The target was a flavodoxin family protein.

Target sequence: MKALVVYDSMYGNTEQIATAIGSGITGDVSVLRAGEVEPQQLEAIDLLVVGSPTQAGRATMPVQTFLSEVAAPAVKGVRVAAFDTRIPTKWVMIFGYAAGRIARSLKNSGGNLVAAPEPFFVNGKEGPLQDGELGRASSWGKTVAGS

Starting minibinder: DEFEDEFEDEEEINDEFEEFLKKEGLSKELKKALKKLMKIPEEDDDKELKLRKKYARKVYKYIDKKVDEEEKKGDKKYYRILKFFKFLLKDVLQ

Predicted starting complex, target first:
């Protein structure tokens, strides 16, 4: 299994989740910020996982750029999954979440989406993560890798 | 985008919109549309996207009307948040 976990993070919460997801995947796993990924690193991967904090329903610009410029030409037939970190707010949810938009982008580029978009919850803008989310992230990584 | 710097805090956006809804009340049609939007699974398929667009259009029409009404008031207290919600909903409809 060769897997790449790509993320962006503003306050460290999404980085912690991305690292935990990677720890749940058995094999050759790289966990990289979206801006650090070189196109060659997507060659011959079995699984691409992409995550972002949610900003008014959207992924961060580095993740959006990664999706359009790096992932889109490279993910046809690759198993893909998406996640985000979010604050559980009531009304802003009507705009959707970053994970859903990421998943749609990956699927539209020809990726094989292996799981529903996954939320991970923070207690506030700067964190901390809700209790148990790191363990849940590791378990989710194991699940998407087995799909 | 002209709204990016003004509303970077999702908690602020949520609180200001909730305050507006408490003051203005919700029409039966708006309550239904919001309730449906909240129940749409986050699955990325054409069915869920179509359903989200359907109810987002209904909320958009309501918000657009309220923007016009708020623009005509001497005290435009909710004008800023309504225009921002309208902008975000327009993005969903794209």
């Amino acid at each position: 299994m060769k897997a790449l976990v790509v993320y962006d993070s503003m306050y460290g919460n999404t980085e912690q989740i991305a690292t935990a997801i990677g720890s749940g995947i058995t094999g050759d796993v790289s966990v990289l910020r979206a801006g650090e990924v070189e196109p060659q690193q997507l060659e011959a991967i079995d699984l691409l996982v992409v995550g972002s904090p949610t900003q008014a329903g959207r992924a961060t610009m580095p993740v959006q750029t990664f999706l359009s410029e790096v992932a889109a030409p490279a993910v046809k037939g690759v198993r893909v999954a998406a996640f985000d970190t979010r604050i559980p707010t009531k009304w802003v949810m009507i705009f959707g979440y970053a994970a859903g938009r990421i998943a749609r982008s990956l699927k539209n580029s020809g990726g094989n989406l292996v799981a529903a978009p996954e939320p991970f919850f923070v207690n506030g803008k700067e964190g901390p993560l809700q209790d148990g989310e790191l363990g849940r992230a590791s378990s989710w990584g194991k699940t998407v890798a087995g799909s | 985008d002209e709204f990016e710097d003004e509303f970077e805090d999702e908690e602020e956006i949520n609180d200001e919109f909730e305050e507006f809804l408490k003051k203005e009340g919700l029409s039966k049609e708006l309550k239904k549309a919001l309730k449906k939007l909240m129940k749409i699974p986050e699955e990325d398929d054409d069915k869920e996207l179509k359903l989200r667009k359907k109810y987002a259009r209904k909320v958009y029409k309501y918000i657009d009307k309220k923007v016009d009404e708020e623009e005509k008031k001497g005290d435009k207290k909710y004008y800023r948040i309504l225009k921002f919600f309208k902008f975000l909903l327009k993005d969903v409809l794209q």

All structures and changes in binding described here were predicted by computer, not measured in the laboratory.

## Step 1: p.Leu37Ala

The binder mutation p.Leu37Ala, in helix 2, ranked lower than the starting design and was dropped. Leucine had only grazed target Ile94. The alanine variant could not be placed reliably on the target, so its contacts offered no explanation.

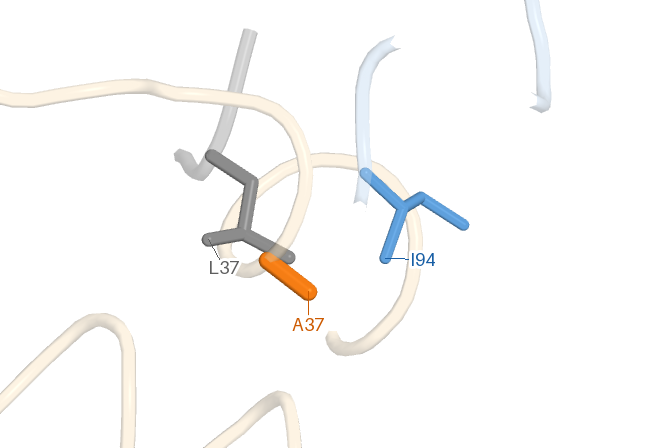
Binder p.Leu37Ala beside target Ile94, with the old side chain gray, the new one orange and the target blue. Dashes in these pictures mark polar contacts in a single prediction; a bond that most other predictions lack is treated as absent in the text.

## Step 2: p.Glu8Asp

In the binder's opening loop, p.Glu8Asp was predicted to strengthen binding greatly, and this variant became the working design. Glutamate had made no consistent target contact, while the shorter aspartate brushed target Lys125. Elsewhere, binder Phe17 gained packing against target Ile94 and Phe95, and binder Leu49 left target Arg104. So faint a contact at position 8 hardly explained the gain, which may have come from better seating of helix 1.

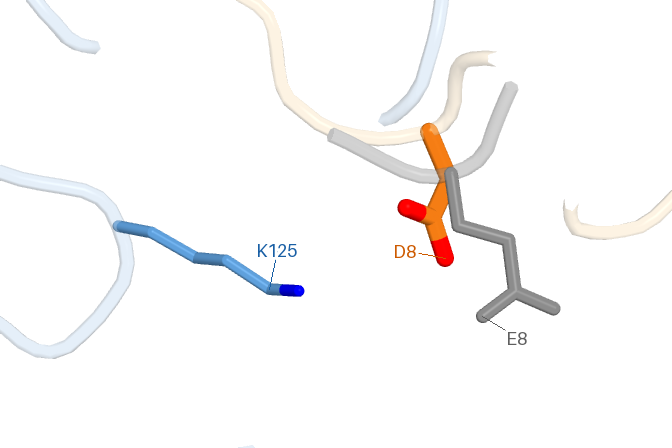
Binder p.Glu8Asp with target Lys125.

## Step 3: p.Met38Glu

With p.Met38Glu in helix 2, the modelled interaction became much weaker, and methionine was retained. It had rested against target Lys90, Trp91 and Met93. Glutamate formed a salt bridge with Lys90 and still met Met93, but lost Trp91. The binder also shifted, and its Asn14 lost a hydrogen bond to the target's Lys90 backbone. The new charge pair apparently could not replace methionine's flexible, nonpolar surface.

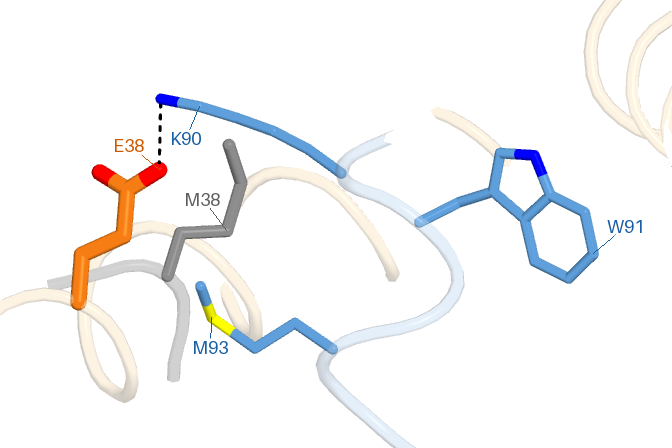
Binder p.Met38Glu with target Lys90, Trp91 and Met93.

## Step 4: p.Asn14Gln

The helix 1 mutation p.Asn14Gln ranked far lower than the working design and was discarded. Asparagine had nestled against target Thr89, Trp91 and Val92 while hydrogen bonding to the backbone of Lys90 and Trp91. No dependable model of the mutant complex emerged. Glutamine's extra methylene may have carried the amide out of position for those bonds.

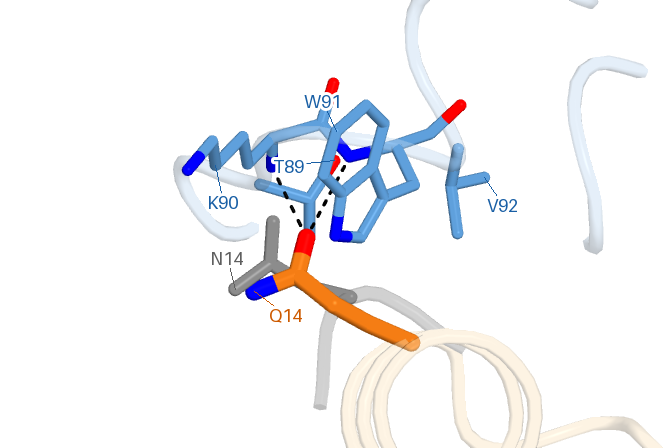
Binder p.Asn14Gln with target Thr89, Lys90, Trp91 and Val92.

## Step 5: p.Leu34Tyr

Introducing p.Leu34Tyr into helix 2 was predicted to weaken binding sharply, so leucine stayed. It had touched target Trp91 and Ile94, whereas tyrosine lay against Lys90 and Trp91. Binder Phe17 lost target Ile94 and Phe95, and binder Met38 lost target Trp91. The larger ring probably disturbed this hydrophobic cluster, at a cost that new contacts with target Gln55 and Ala56 did not repay.

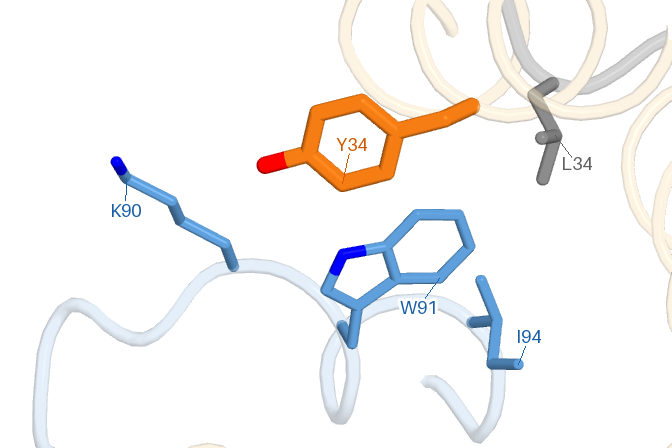
Binder p.Leu34Tyr with target Lys90, Trp91 and Ile94.

## Step 6: p.Asp91Trp

In helix 4, p.Asp91Trp ranked far lower and was not kept. The binder's aspartate had formed salt bridges with target Arg58 and Arg101. Tryptophan leaned on Arg58 but offered no negative charge, which likely accounted for much of the loss. Binder Phe17 also parted from target Phe95.

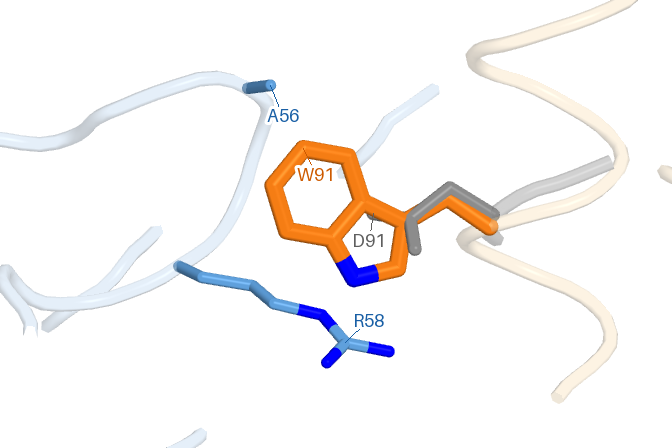
Binder p.Asp91Trp with target Ala56 and Arg58, the previous binder superimposed on the new pose.

## Step 7: p.Asp91Lys

At the same position, p.Asp91Lys made the modelled interaction much weaker, and aspartate again remained. In place of the salt bridges, lysine put a positive charge close to target Arg58. Taken together, the neutral and positive replacements suggested that this arginine patch favored an acidic partner.

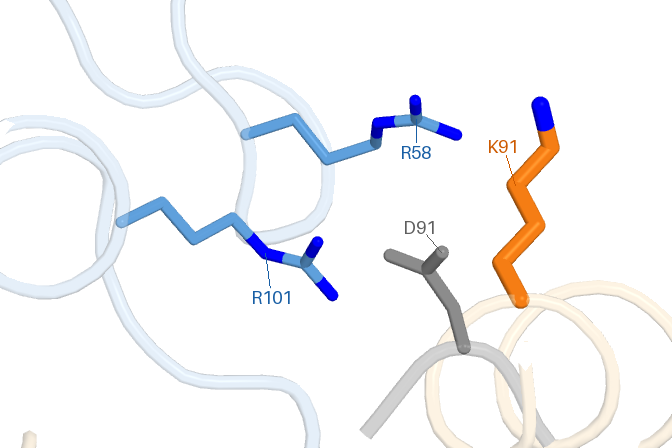
Binder p.Asp91Lys with target Arg58 and Arg101.

## Step 8: p.Glu10Val

The helix 1 mutation p.Glu10Val was predicted to weaken binding greatly and was set aside. Glutamate had contacted target Thr54 and hydrogen bonded to the backbone of Ala56 and Gly57. Valine instead touched target Ile87 and Thr89, while binder Ile13 lost target Val92. A short, nonpolar side chain seemed a poor substitute for one able to reach and bond with the target's loops.

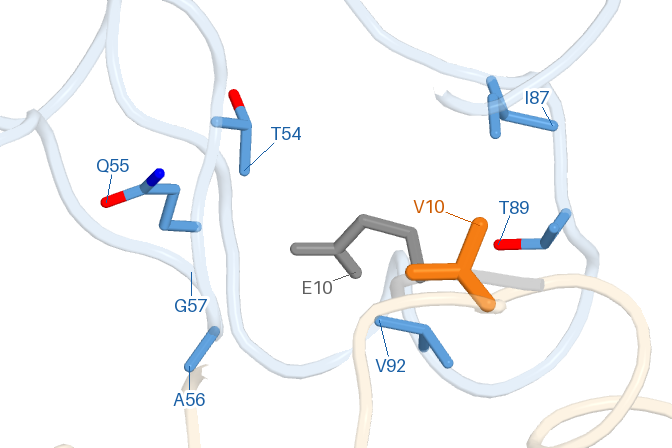
Binder p.Glu10Val with target Thr54, Gln55, Ala56, Gly57, Ile87, Thr89 and Val92.

## Step 9: p.Val92Tyr

With p.Val92Tyr in helix 4, the ranking was essentially unchanged, and the working design kept valine. Tyrosine preserved valine's contact with target Phe95 and extended to Gly96 and Arg101. Binder Asp1 gained a salt bridge with target Arg58, while binder Glu42 exchanged its bridge with target Arg86 for a hydrogen bond to the Tyr97 backbone. There appeared to be room for a ring, but no net benefit.

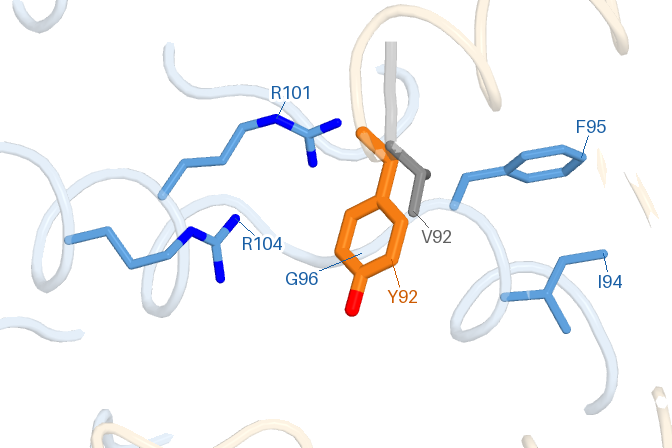
Binder p.Val92Tyr with target Ile94, Phe95, Gly96, Arg101 and Arg104.

## Step 10: p.Leu37Val

Back in helix 2, p.Leu37Val ranked far lower and was rejected. In the working design, leucine sat against target Ile94, but the valine complex was too uncertain to interpret. Since alanine had also ranked lower, leucine's longer reach may have mattered, either for meeting the target or for supporting the binder's fold.

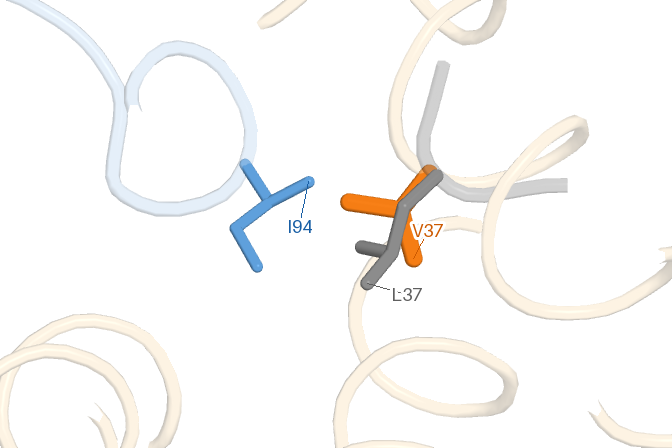
Binder p.Leu37Val with target Ile94.

## Step 11: p.Ile13Phe

After p.Ile13Phe in helix 1, the modelled interaction was much weaker, so isoleucine was retained. It had fitted against target Ala56, Val92 and Phe95, and phenylalanine no longer touched Ala56. Binder Phe17 lost target Ile94 and Phe95, and binder Leu34 also lost Ile94, although binder Phe85 gained it. The bulkier side chain plausibly crowded its neighbors out of place.

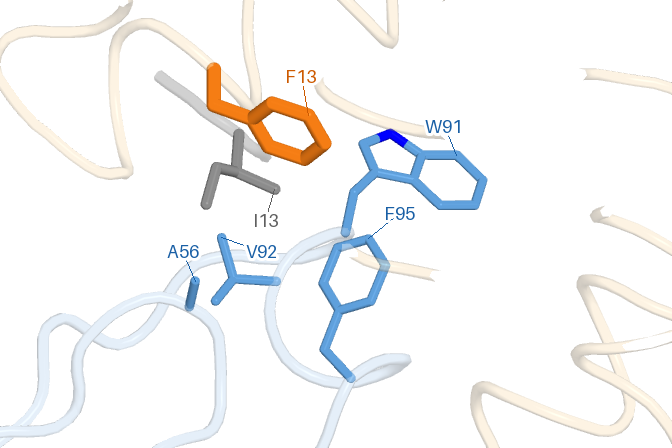
Binder p.Ile13Phe with target Ala56, Trp91, Val92 and Phe95.

## Step 12: p.Phe85Tyr

The helix 4 mutation p.Phe85Tyr was predicted to weaken binding substantially and was dropped. Either ring contacted target Phe95, but with tyrosine, binder Phe17 and Leu34 separated from target Ile94, and Phe17 from Phe95 too. A hydroxyl is costly to bury without a hydrogen bond partner, and it may have unsettled the surrounding nonpolar packing.

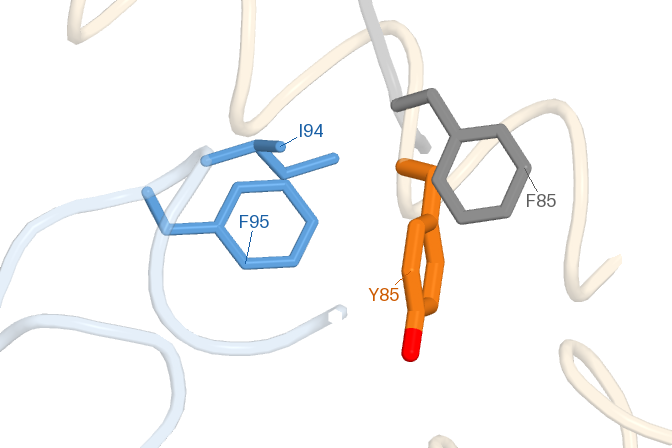
Binder p.Phe85Tyr with target Ile94 and Phe95.

## Step 13: p.Phe17Met

In helix 1, p.Phe17Met ranked far lower, leaving the working design as it was. Phenylalanine had spanned target Trp91, Ile94 and Phe95, whereas methionine reached only Trp91. Hydrophobicity alone was apparently insufficient, and covering this patch seemed to depend on the broad, rigid ring.

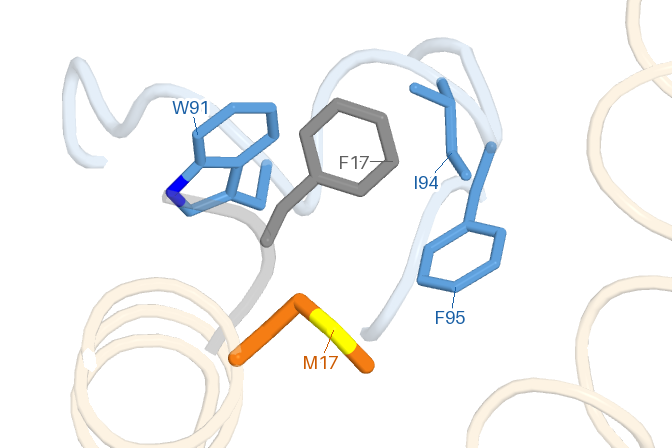
Binder p.Phe17Met with target Trp91, Ile94 and Phe95.

## Step 14: p.Ala56Val

With p.Ala56Val in the binder's helix 3, the modelled interaction became stronger, and the mutation joined p.Glu8Asp in the working design. Alanine had lacked a consistent target contact, while valine just reached target Ile94. Binder Glu10 also gave up its hydrogen bond to the backbone of target Ala56, bonded to that of Ile87, and settled against Arg86 and Ile87. Valine may have filled a small gap beside the hydrophobic cluster, though the Glu10 rearrangement could also have contributed.

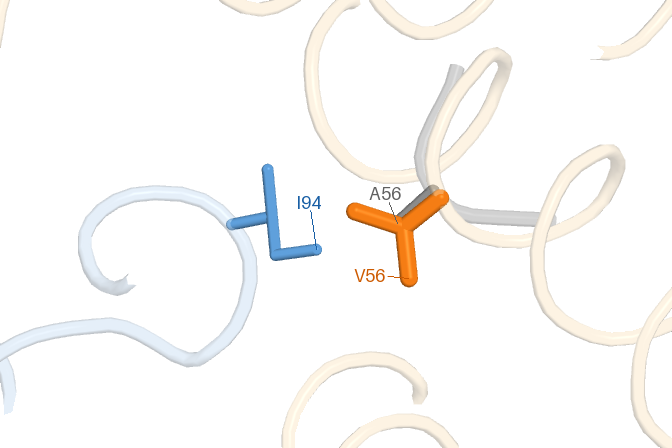
Binder p.Ala56Val with target Ile94.

## Step 15: p.Asn14Gln

Repeated on the updated working design, p.Asn14Gln again ranked far lower and was discarded. Glutamine kept asparagine's packing against target Thr89 and Trp91 and its hydrogen bond to the Trp91 backbone, but lost the bond to Lys90. Binder Glu10 left target Arg86 and Ile87 and returned to the target's Ala56 backbone. This supported the inference that asparagine's length suited the site.

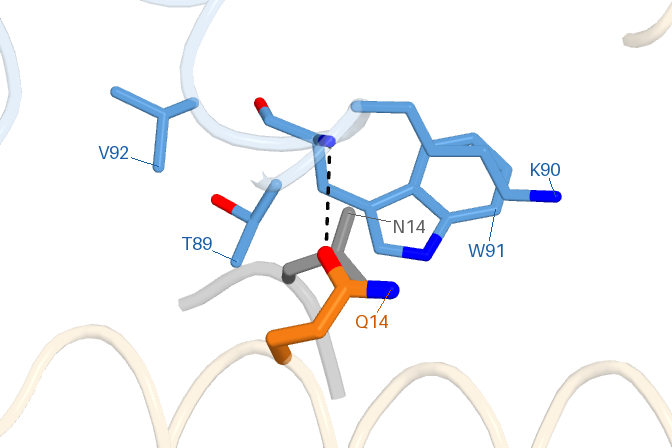
Binder p.Asn14Gln in the Val56 background, with target Thr89, Lys90, Trp91 and Val92.

## The resulting design

The highest-ranking design carried p.Glu8Asp and p.Ala56Val and was predicted to bind much more strongly than the starting design.

Final sequence: DEFEDEFDDEEEINDEFEEFLKKEGLSKELKKALKKLMKIPEEDDDKELKLRKKYVRKVYKYIDKKVDEEEKKGDKKYYRILKFFKFLLKDVLQ

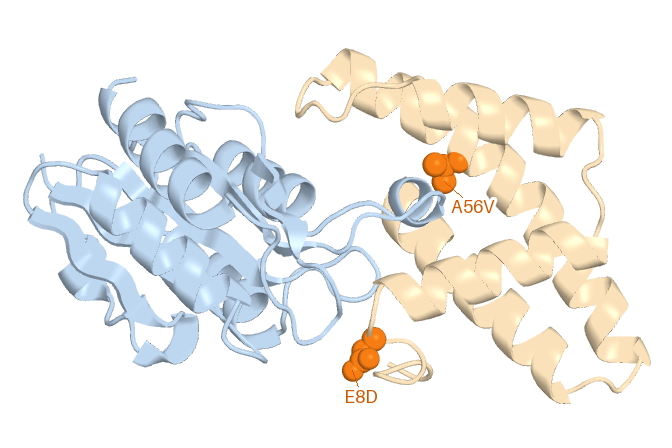
The final complex, with the target pale blue, the binder pale orange and the side chains that differ from the start as orange spheres.

The predictions favored a closely fitted nonpolar surface around target Trp91, Val92, Met93, Ile94 and Phe95. On the binder, that meant phenylalanine at positions 17 and 85, isoleucine at 13, leucine at 34 and 37, methionine at 38, and valine rather than alanine at 56. Binder Leu21, Leu88 and Leu89 also lined this patch but were never varied, while position 92 accepted valine or tyrosine.

Around that core, the predictions favored binder Asn14 for bonding to the backbone of target Lys90 and Trp91, binder Glu10 for reaching the target's loops, binder Asp91 facing target Arg58 and Arg101, and binder Asp8 near target Lys125. They disfavored lengthening Asn14, removing the acid at position 10 or 91, shortening Leu37, losing the ring at 17, adding rings at 13 or 34, and introducing polar groups at 38 or 85.